# Side-chain substitutions at a nanobody interface with a Chloroflexota protein

This site asks a binder to meet two kinds of surface at once: β-strands and loops that expose backbone hydrogen-bonding groups, and helices that mix hydrophobic with charged side chains. The target is a pyridoxamine 5'-phosphate oxidase N-terminal domain-containing protein from unclassified Chloroflexota.

Target: MSDAEKREEFLKQGNVAVLATVDTKGRAHAAPIWYLYEGGQFIMATGRGSQKHKNVEAHPDVTLVVDDRTVPYYAVMARGRVEIGPRLTEEERTRMAVRYLGEELGRTYIARTQGENSVSIRLRPRKIIEYSGRAGRREGG

Starting nanobody: QVQLQESGGGLVQAGGSLRLSCAVSGITASSAIMYWYRQAPGKQRELVAIIFSNGITYYADSAKGRFTISRDNTKNTVYLQMDNLKPEDTAVYYCNAIYDFSDYWGQGTQVTVSS

This is the structural model for those sequences.
Amino acid sequence: MSDAEKREEFLKQGNVAVLATVDTKGRAHAAPIWYLYEGGQFIMATGRGSQKHKNVEAHPDVTLVVDDRTVPYYAVMARGRVEIGPRLTEEERTRMAVRYLGEELGRTYIARTQGENSVSIRLRPRKIIEYSGRAGRREGG
Amino acid sequence: QVQLQESGGGLVQAGGSLRLSCAVSGITASSAIMYWYRQAPGKQRELVAIIFSNGITYYADSAKGRFTISRDNTKNTVYLQMDNLKPEDTAVYYCNAIYDFSDYWGQGTQVTVSS
């Protein structure tokens, strides 16, 4: 499997990501966030007026980190400018909830929530940086 | 910012009761969906109970009739009342919150039920 294919498979697993942003005073902010990875784009959401929302509205250049903290560690750092848009569609909300919670609990989550007070945050990375533990190993070993 | 801290675990005799607490900071507990999970040694983490933001509750089959999840909004705390405890309830119990399109976990509290 090529390095690009391995990265794509990893991003589709849906580990909880960390969104790194800058607040209005120029301070670093990092918070966990669910995402969908589709068509080379990270699709996320946050509550209207949340700290994540305020930060990306003021400073849309972000880094999204998706990592696996088990040996031999692997991480993808996606950097770029986000676009803020309308709340996720019901289809997008459902796919996200099912990915992170599984089918039963994901559908229970969707049945009990509406998501109306949210915005989407969409990142098409300008740059992707990968980290592998013990750098340089490319095959099993 | 968001922190969940469990307490109230310990050693209890079979047939006894414990009340677990999950102190929530950084968010209002009633604005999240709050969960209790447990994980016994060598087993997968399993759902025990859910309390939704509107107060509706859900219980796994293993917990029905014996366990009660509740929330005290004035203390920003979620509880799990566990009655008629059995040795198979021995596990680390975790508080979990879904808030702002992500999930948060406490570090867990040990419950040990002796026969």

Every structure and effect described here comes from computational modelling of the interface, not from measurement. Numbering runs sequentially along each chain and follows no antibody scheme.

Initially, the nanobody's CDR3 lies against the target's strands and Trp34, while CDR1, CDR2 and framework Leu47 meet a helical face. Each step makes substitutions in the template, the best binder so far.

## Ser102Ala

CDR3 Ser102 rests against target Pro32 and Ile33 and hydrogen-bonds to the latter's backbone. With alanine, the modelled interface improves greatly, and this design becomes the template. Ala102 keeps both nonpolar contacts, and binder Phe101 now reaches target Glu116. A methyl group may suit this spot better than a hydroxyl that must shed water.

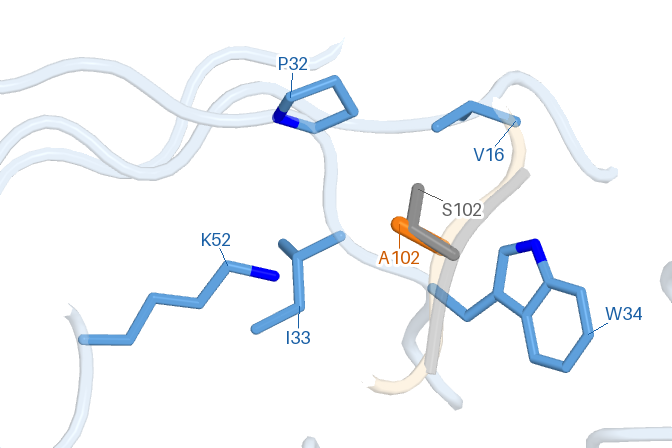
Ser102Ala, with the old side chain gray, the new one orange, and target residues including Pro32 and Ile33 blue. In every panel, a dashed line is a polar contact in that particular model; the discussion ignores those that don't recur across predictions.

## Ile56Phe and Phe101Leu

CDR2 Ile56 touches target Arg112. CDR3 Phe101 lies against target Ala45, Thr46, Glu116 and Ser118, and its backbone pairs with that of Trp34. Together, Ile56Phe and Phe101Leu are predicted to weaken binding sharply and are dropped. The variant cannot be placed reliably, so no contacts explain the loss.

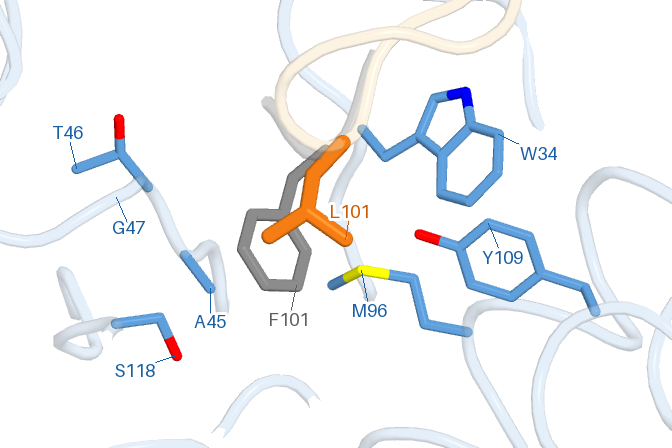
Phe101Leu near target Trp34, Ala45, Thr46 and Ser118.

## Ile33Val and Ile56Asn

CDR1 Ile33, against target Tyr109, becomes valine, and Ile56, against target Arg112, becomes asparagine. Predicted binding is stronger, and both substitutions carry forward. Val33 retains its contact, Asn56 has no lasting partner, and binder Phe52 leaves target Thr108. This step alone cannot apportion the gain.

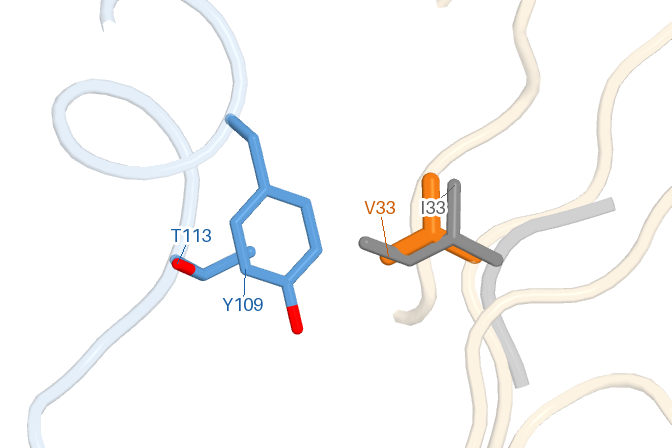
Ile33Val beside target Tyr109 and Thr113.

## Ser53Arg, Asn56Ser and Phe101Tyr

In CDR2, Ser53 and Asn56 make no persistent contact, while Phe101 sits on the target's strands. The three substitutions leave predicted binding essentially unchanged, and the template stays. Tyr101 adds hydrogen bonds to target Glu116 and Ser118, while Arg53 and Ser56 only graze the surface. Opposing effects may cancel.

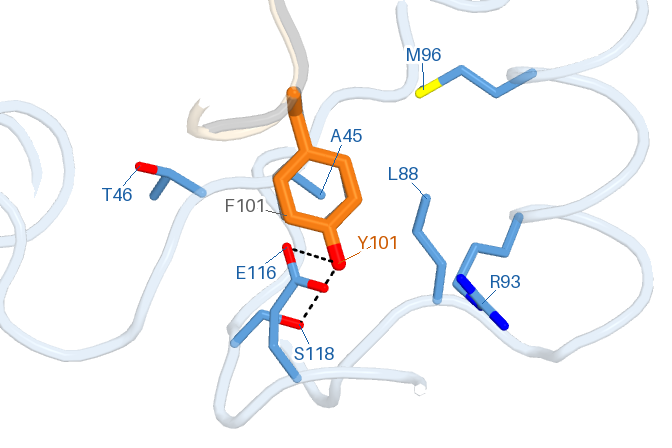
Phe101Tyr among target Ala45, Thr46, Glu116 and Ser118.

## Phe101Tyr

Tyrosine alone now replaces Phe101, which contacts target Ala45, Thr46 and Ser118. The modelled interface deteriorates, so phenylalanine stays. Tyr101 keeps those contacts and hydrogen-bonds to Ser118, but that bond probably does not repay the cost of burying a hydroxyl.

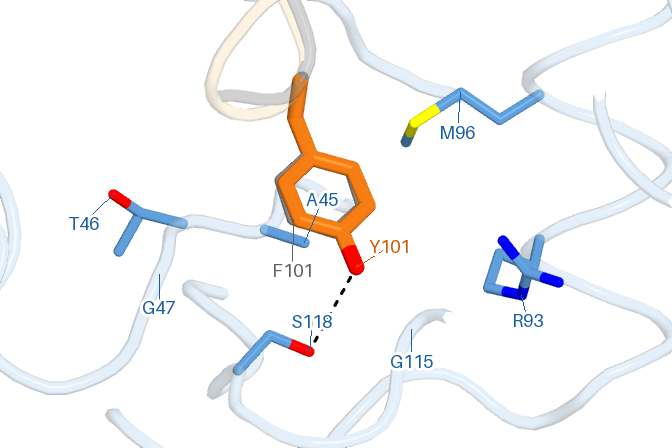
Phe101Tyr with target Ala45, Thr46, Met96 and Ser118.

## Ala102Met and Asp103Trp

Ala102 touches target Pro32 and Ile33, and its CDR3 neighbour Asp103 leans on and hydrogen-bonds to target Trp34. With methionine and tryptophan, predicted binding is much weaker, and neither is kept. Met102 trades target Ile33 for Val16. Trp103 reaches target Tyr100 and Leu101 but loses the Trp34 hydrogen bond. Binder Asp100 and Tyr104 also lose packing, suggesting that the bulk displaces CDR3.

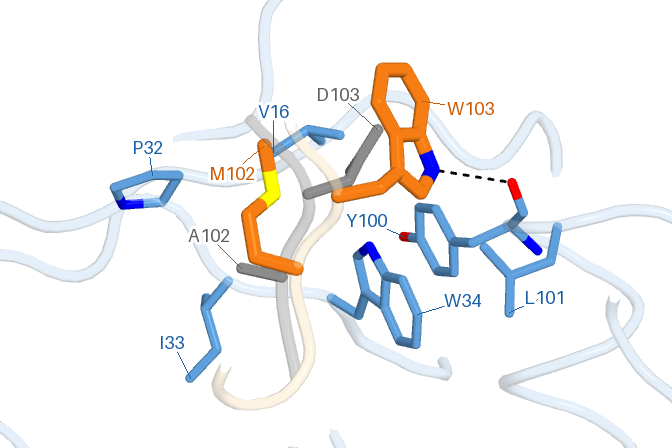
Asp103Trp and Ala102Met with target Val16, Pro32, Trp34 and Tyr100.

## Tyr58Phe and Ala102Val

CDR2 Tyr58, against target Thr108, becomes phenylalanine, and Ala102, beside target Pro32 and Ile33, becomes valine. The modelled interface deteriorates markedly, and the template stands. Phe58 disengages, Val102 additionally touches target Trp34, and binder Asp100 loses its backbone hydrogen bond to target Lys52. Valine may crowd the loop, although either substitution could be responsible.

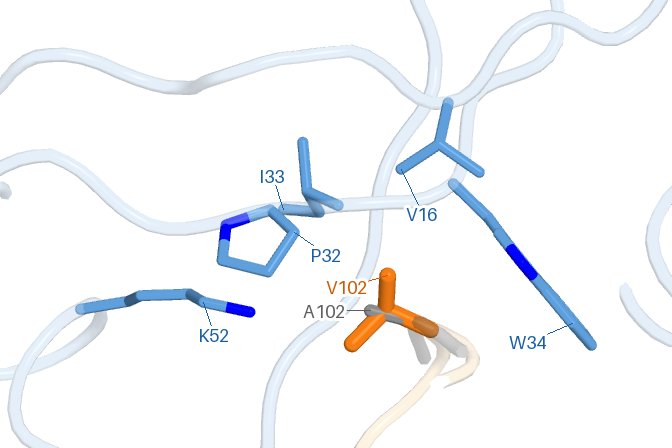
Ala102Val near target Pro32, Ile33, Trp34 and Lys52.

## Phe52Leu, Ile98Leu and Phe101Trp

CDR2 Phe52 meets target Arg112, CDR3 Ile98 nestles among target Trp34, Leu101 and Tyr109, and binder Phe101 covers the strands. Substituting all three is predicted to weaken binding greatly, and none is retained. Both leucines keep the old partners, while Trp101 leaves target Ser118 and reaches Leu88, Arg93, Met96 and Glu116. A poorer fit may outweigh the wider reach.

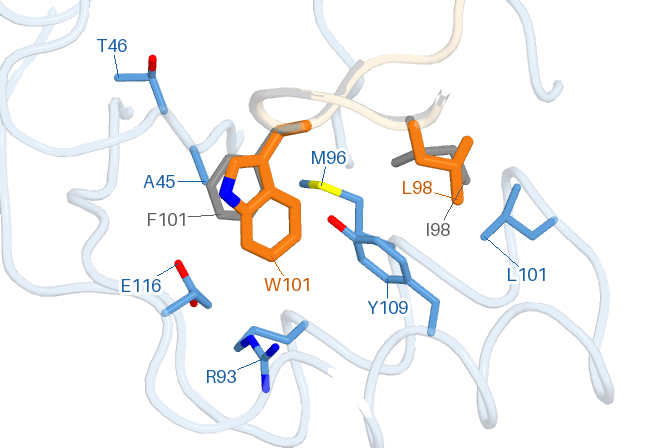
Phe101Trp and Ile98Leu with target Arg93, Met96, Leu101 and Tyr109.

## Tyr104Phe

Tyr104, at the end of CDR3, lies against target Pro32. Phenylalanine makes no appreciable difference to predicted binding and is not adopted. The ring still meets the proline, and the backbone of binder Thr57 gains a hydrogen bond to target Arg112. The hydroxyl appears dispensable.

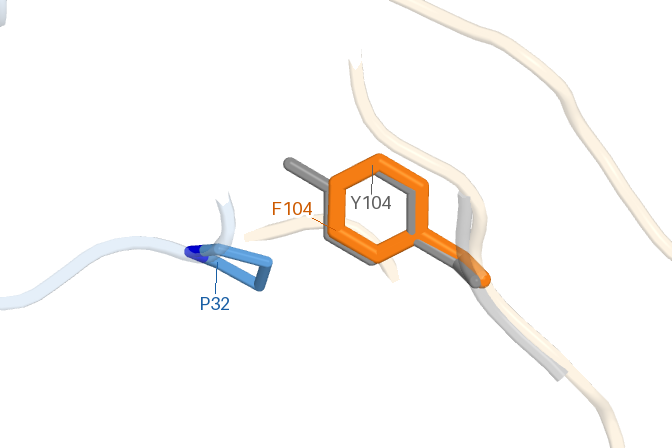
Tyr104Phe beside target Pro32.

## Asp103Ser and Tyr104Leu

Serine replaces Asp103 at target Trp34, and leucine replaces Tyr104 at target Pro32. Predicted binding is weaker, so the template holds. Ser103 keeps the hydrogen bond without the packing, and Leu104 still touches the proline. Either the smaller side chain at 103 or the missing ring at 104 could explain the loss.

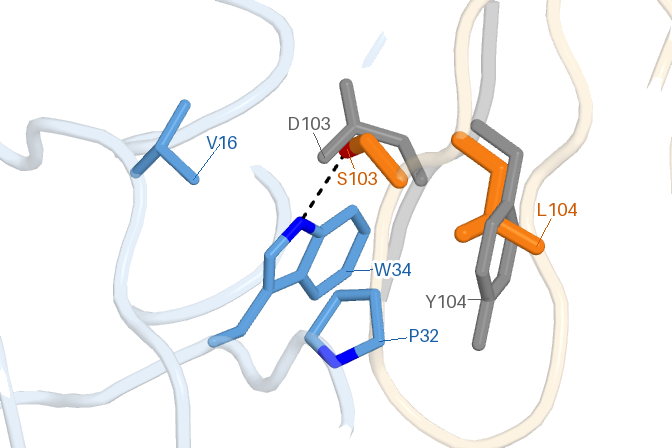
Asp103Ser and Tyr104Leu with target Val16, Pro32 and Trp34.

## Asp103Ile

Asp103, the hydrogen-bond partner of target Trp34, becomes isoleucine. The modelled interface deteriorates severely, and the substitution is discarded. Ile103 lies against the tryptophan but cannot hydrogen-bond through its side chain, which suggests that the polar interaction is what matters here.

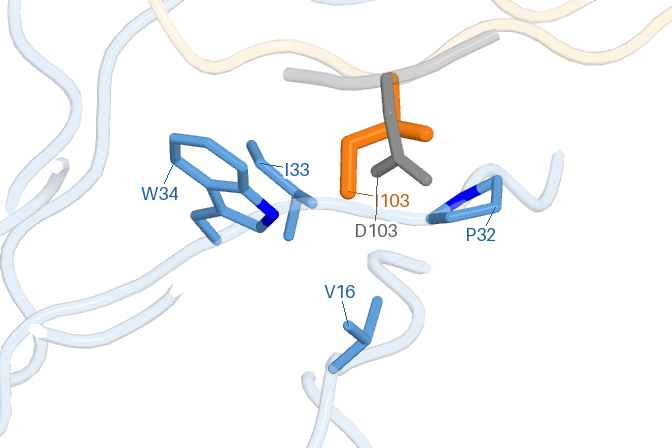
Asp103Ile near target Pro32, Ile33 and Trp34, with the old binder laid onto the new pose.

## Val33Ile

Val33, against target Tyr109, reverts to isoleucine. This is predicted to weaken binding, and valine remains. The tyrosine contact persists and binder Phe52 regains target Thr108, but binder Asp103 loses its packing against target Trp34. The extra carbon may shift how the nanobody sits, implying that valine contributes to the gain seen alongside Ile56Asn.

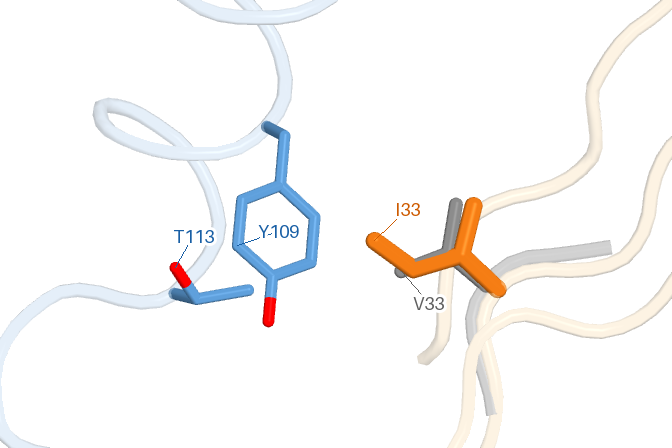
Val33Ile beside target Tyr109 and Thr113.

## Phe52Tyr, Asp100Tyr and Tyr104Leu

Phe52 touches target Arg112, and Tyr104 touches target Pro32. CDR3 Asp100 hydrogen-bonds to target Thr46, Gly47 and Lys52 and forms a salt bridge with that lysine. After the three substitutions, predicted binding is far weaker, and the template is unchanged. No dependable binding geometry emerges. Loss of the aspartate network is a plausible cause, but it is not isolated.

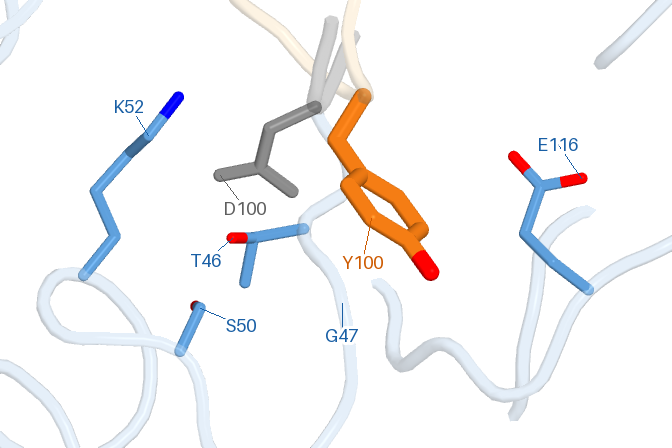
Asp100Tyr near target Thr46, Gly47 and Lys52, with the variant laid onto the earlier design's pose.

## Asn56Ser, Tyr58Lys and Asp103Thr

Asn56 lacks a stable partner, Tyr58 rests on target Thr108, and Asp103 engages target Trp34. With serine, lysine and threonine, the modelled interface improves, and all three enter the template. Ser56, Lys58 and Thr103 hydrogen-bond to target Arg112, Thr108 and Trp34, respectively, and binder Phe52 again touches Thr108. Polar partners may suit this side of the helix, although no single substitution can be credited.

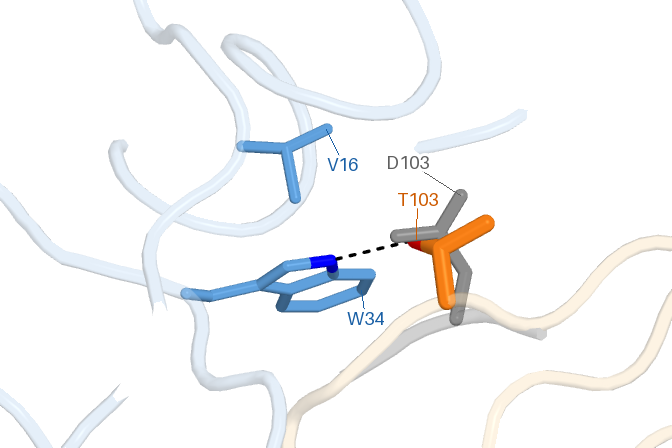
Asp103Thr with target Val16 and Trp34.

## Tyr104Pro

Proline replaces Tyr104, which covers target Pro32. Predicted binding is much weaker, so tyrosine stays. Pro104 makes no lasting contact with the target, and its constrained backbone may also distort the end of CDR3.

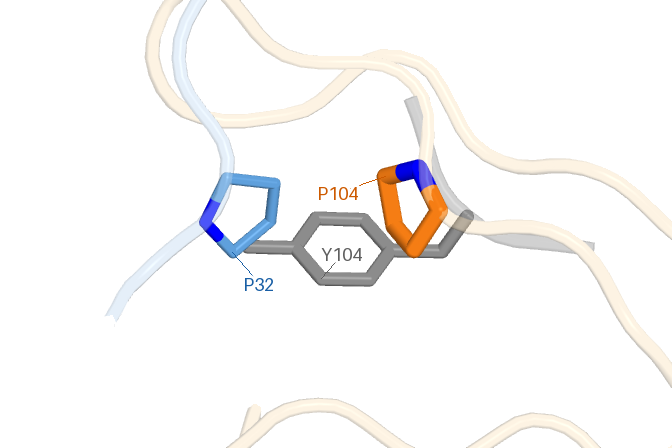
Tyr104Pro beside target Pro32.

## Ser53Arg

Ser53, which has no regular target partner, becomes arginine. The modelled interface is about as good as before, and serine stays. Arg53 meets target Thr113 and forms a salt bridge with Glu116. These contacts may only offset the cost of desolvating and ordering a long side chain.

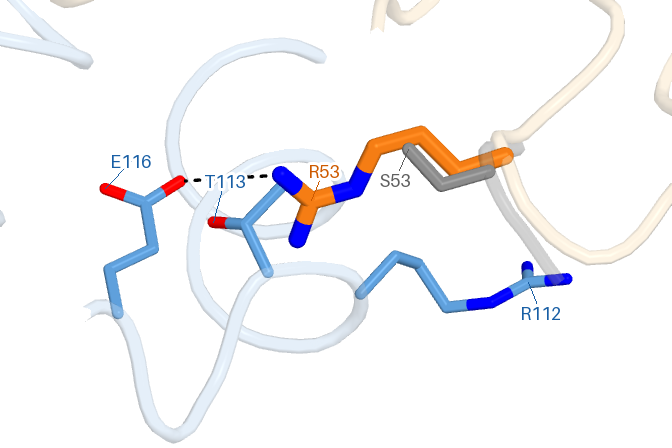
Ser53Arg with target Arg112, Thr113 and Glu116.

## Val33Leu

Val33, in contact with target Tyr109, becomes leucine. The substitution is predicted to weaken binding substantially and is dropped. Leu33 still touches the tyrosine, but binder Phe101 loses target Glu116. As with isoleucine, a larger side chain here may disturb the seating of CDR3.

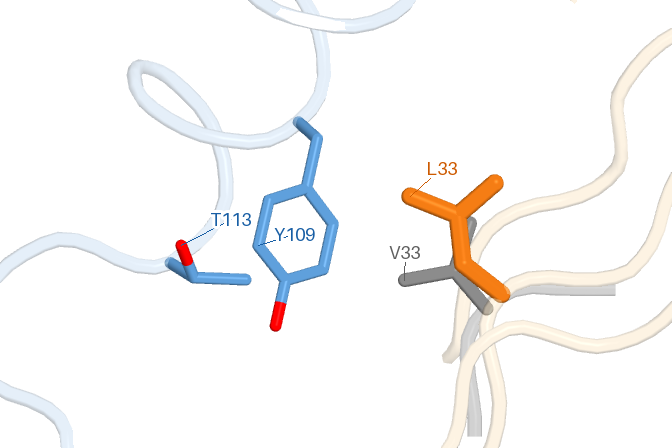
Val33Leu beside target Tyr109 and Thr113.

## Ile33Val, Ile56Ser, Tyr58Lys, Ser102Ala and Asp103Thr together

The best design carries these five substitutions. Its interface is modelled with confidence, and its predicted binding is far stronger than that of the starting nanobody.

Final nanobody: QVQLQESGGGLVQAGGSLRLSCAVSGITASSAVMYWYRQAPGKQRELVAIIFSNGSTKYADSAKGRFTISRDNTKNTVYLQMDNLKPEDTAVYYCNAIYDFATYWGQGTQVTVSS

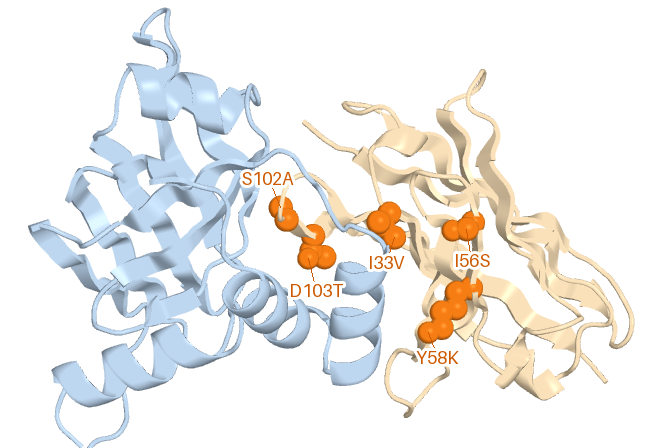
The final complex, with the target pale blue, the binder pale orange, and side chains that differ from the start as orange spheres.

## What the target wants from a binder

The predictions favor an interface carried by CDR3. Ile98 occupies the hydrophobic patch at target Trp34, Leu101 and Tyr109, and binder Asp100 ties into target Thr46, Gly47 and Lys52, although neither position is varied alone. The preferred residues that follow are phenylalanine at 101, a small nonpolar alanine at 102, a compact hydrogen-bonding threonine or aspartate at 103, and an aromatic ring at 104 over target Pro32.

Along the helix, the predictions favor valine at binder position 33 and, as part of a combination, polar serine and lysine at 56 and 58. Binder Leu47 and Phe52 supply further packing.

They disfavor larger aliphatic residues at 33, tyrosine at 101, isoleucine at 103 and proline at 104. Bulk at 101 or 102 also fares poorly, though it appears only in combinations. Added contacts alone do not ensure stronger predicted binding, and preserving the fit of CDR3 seems to matter more.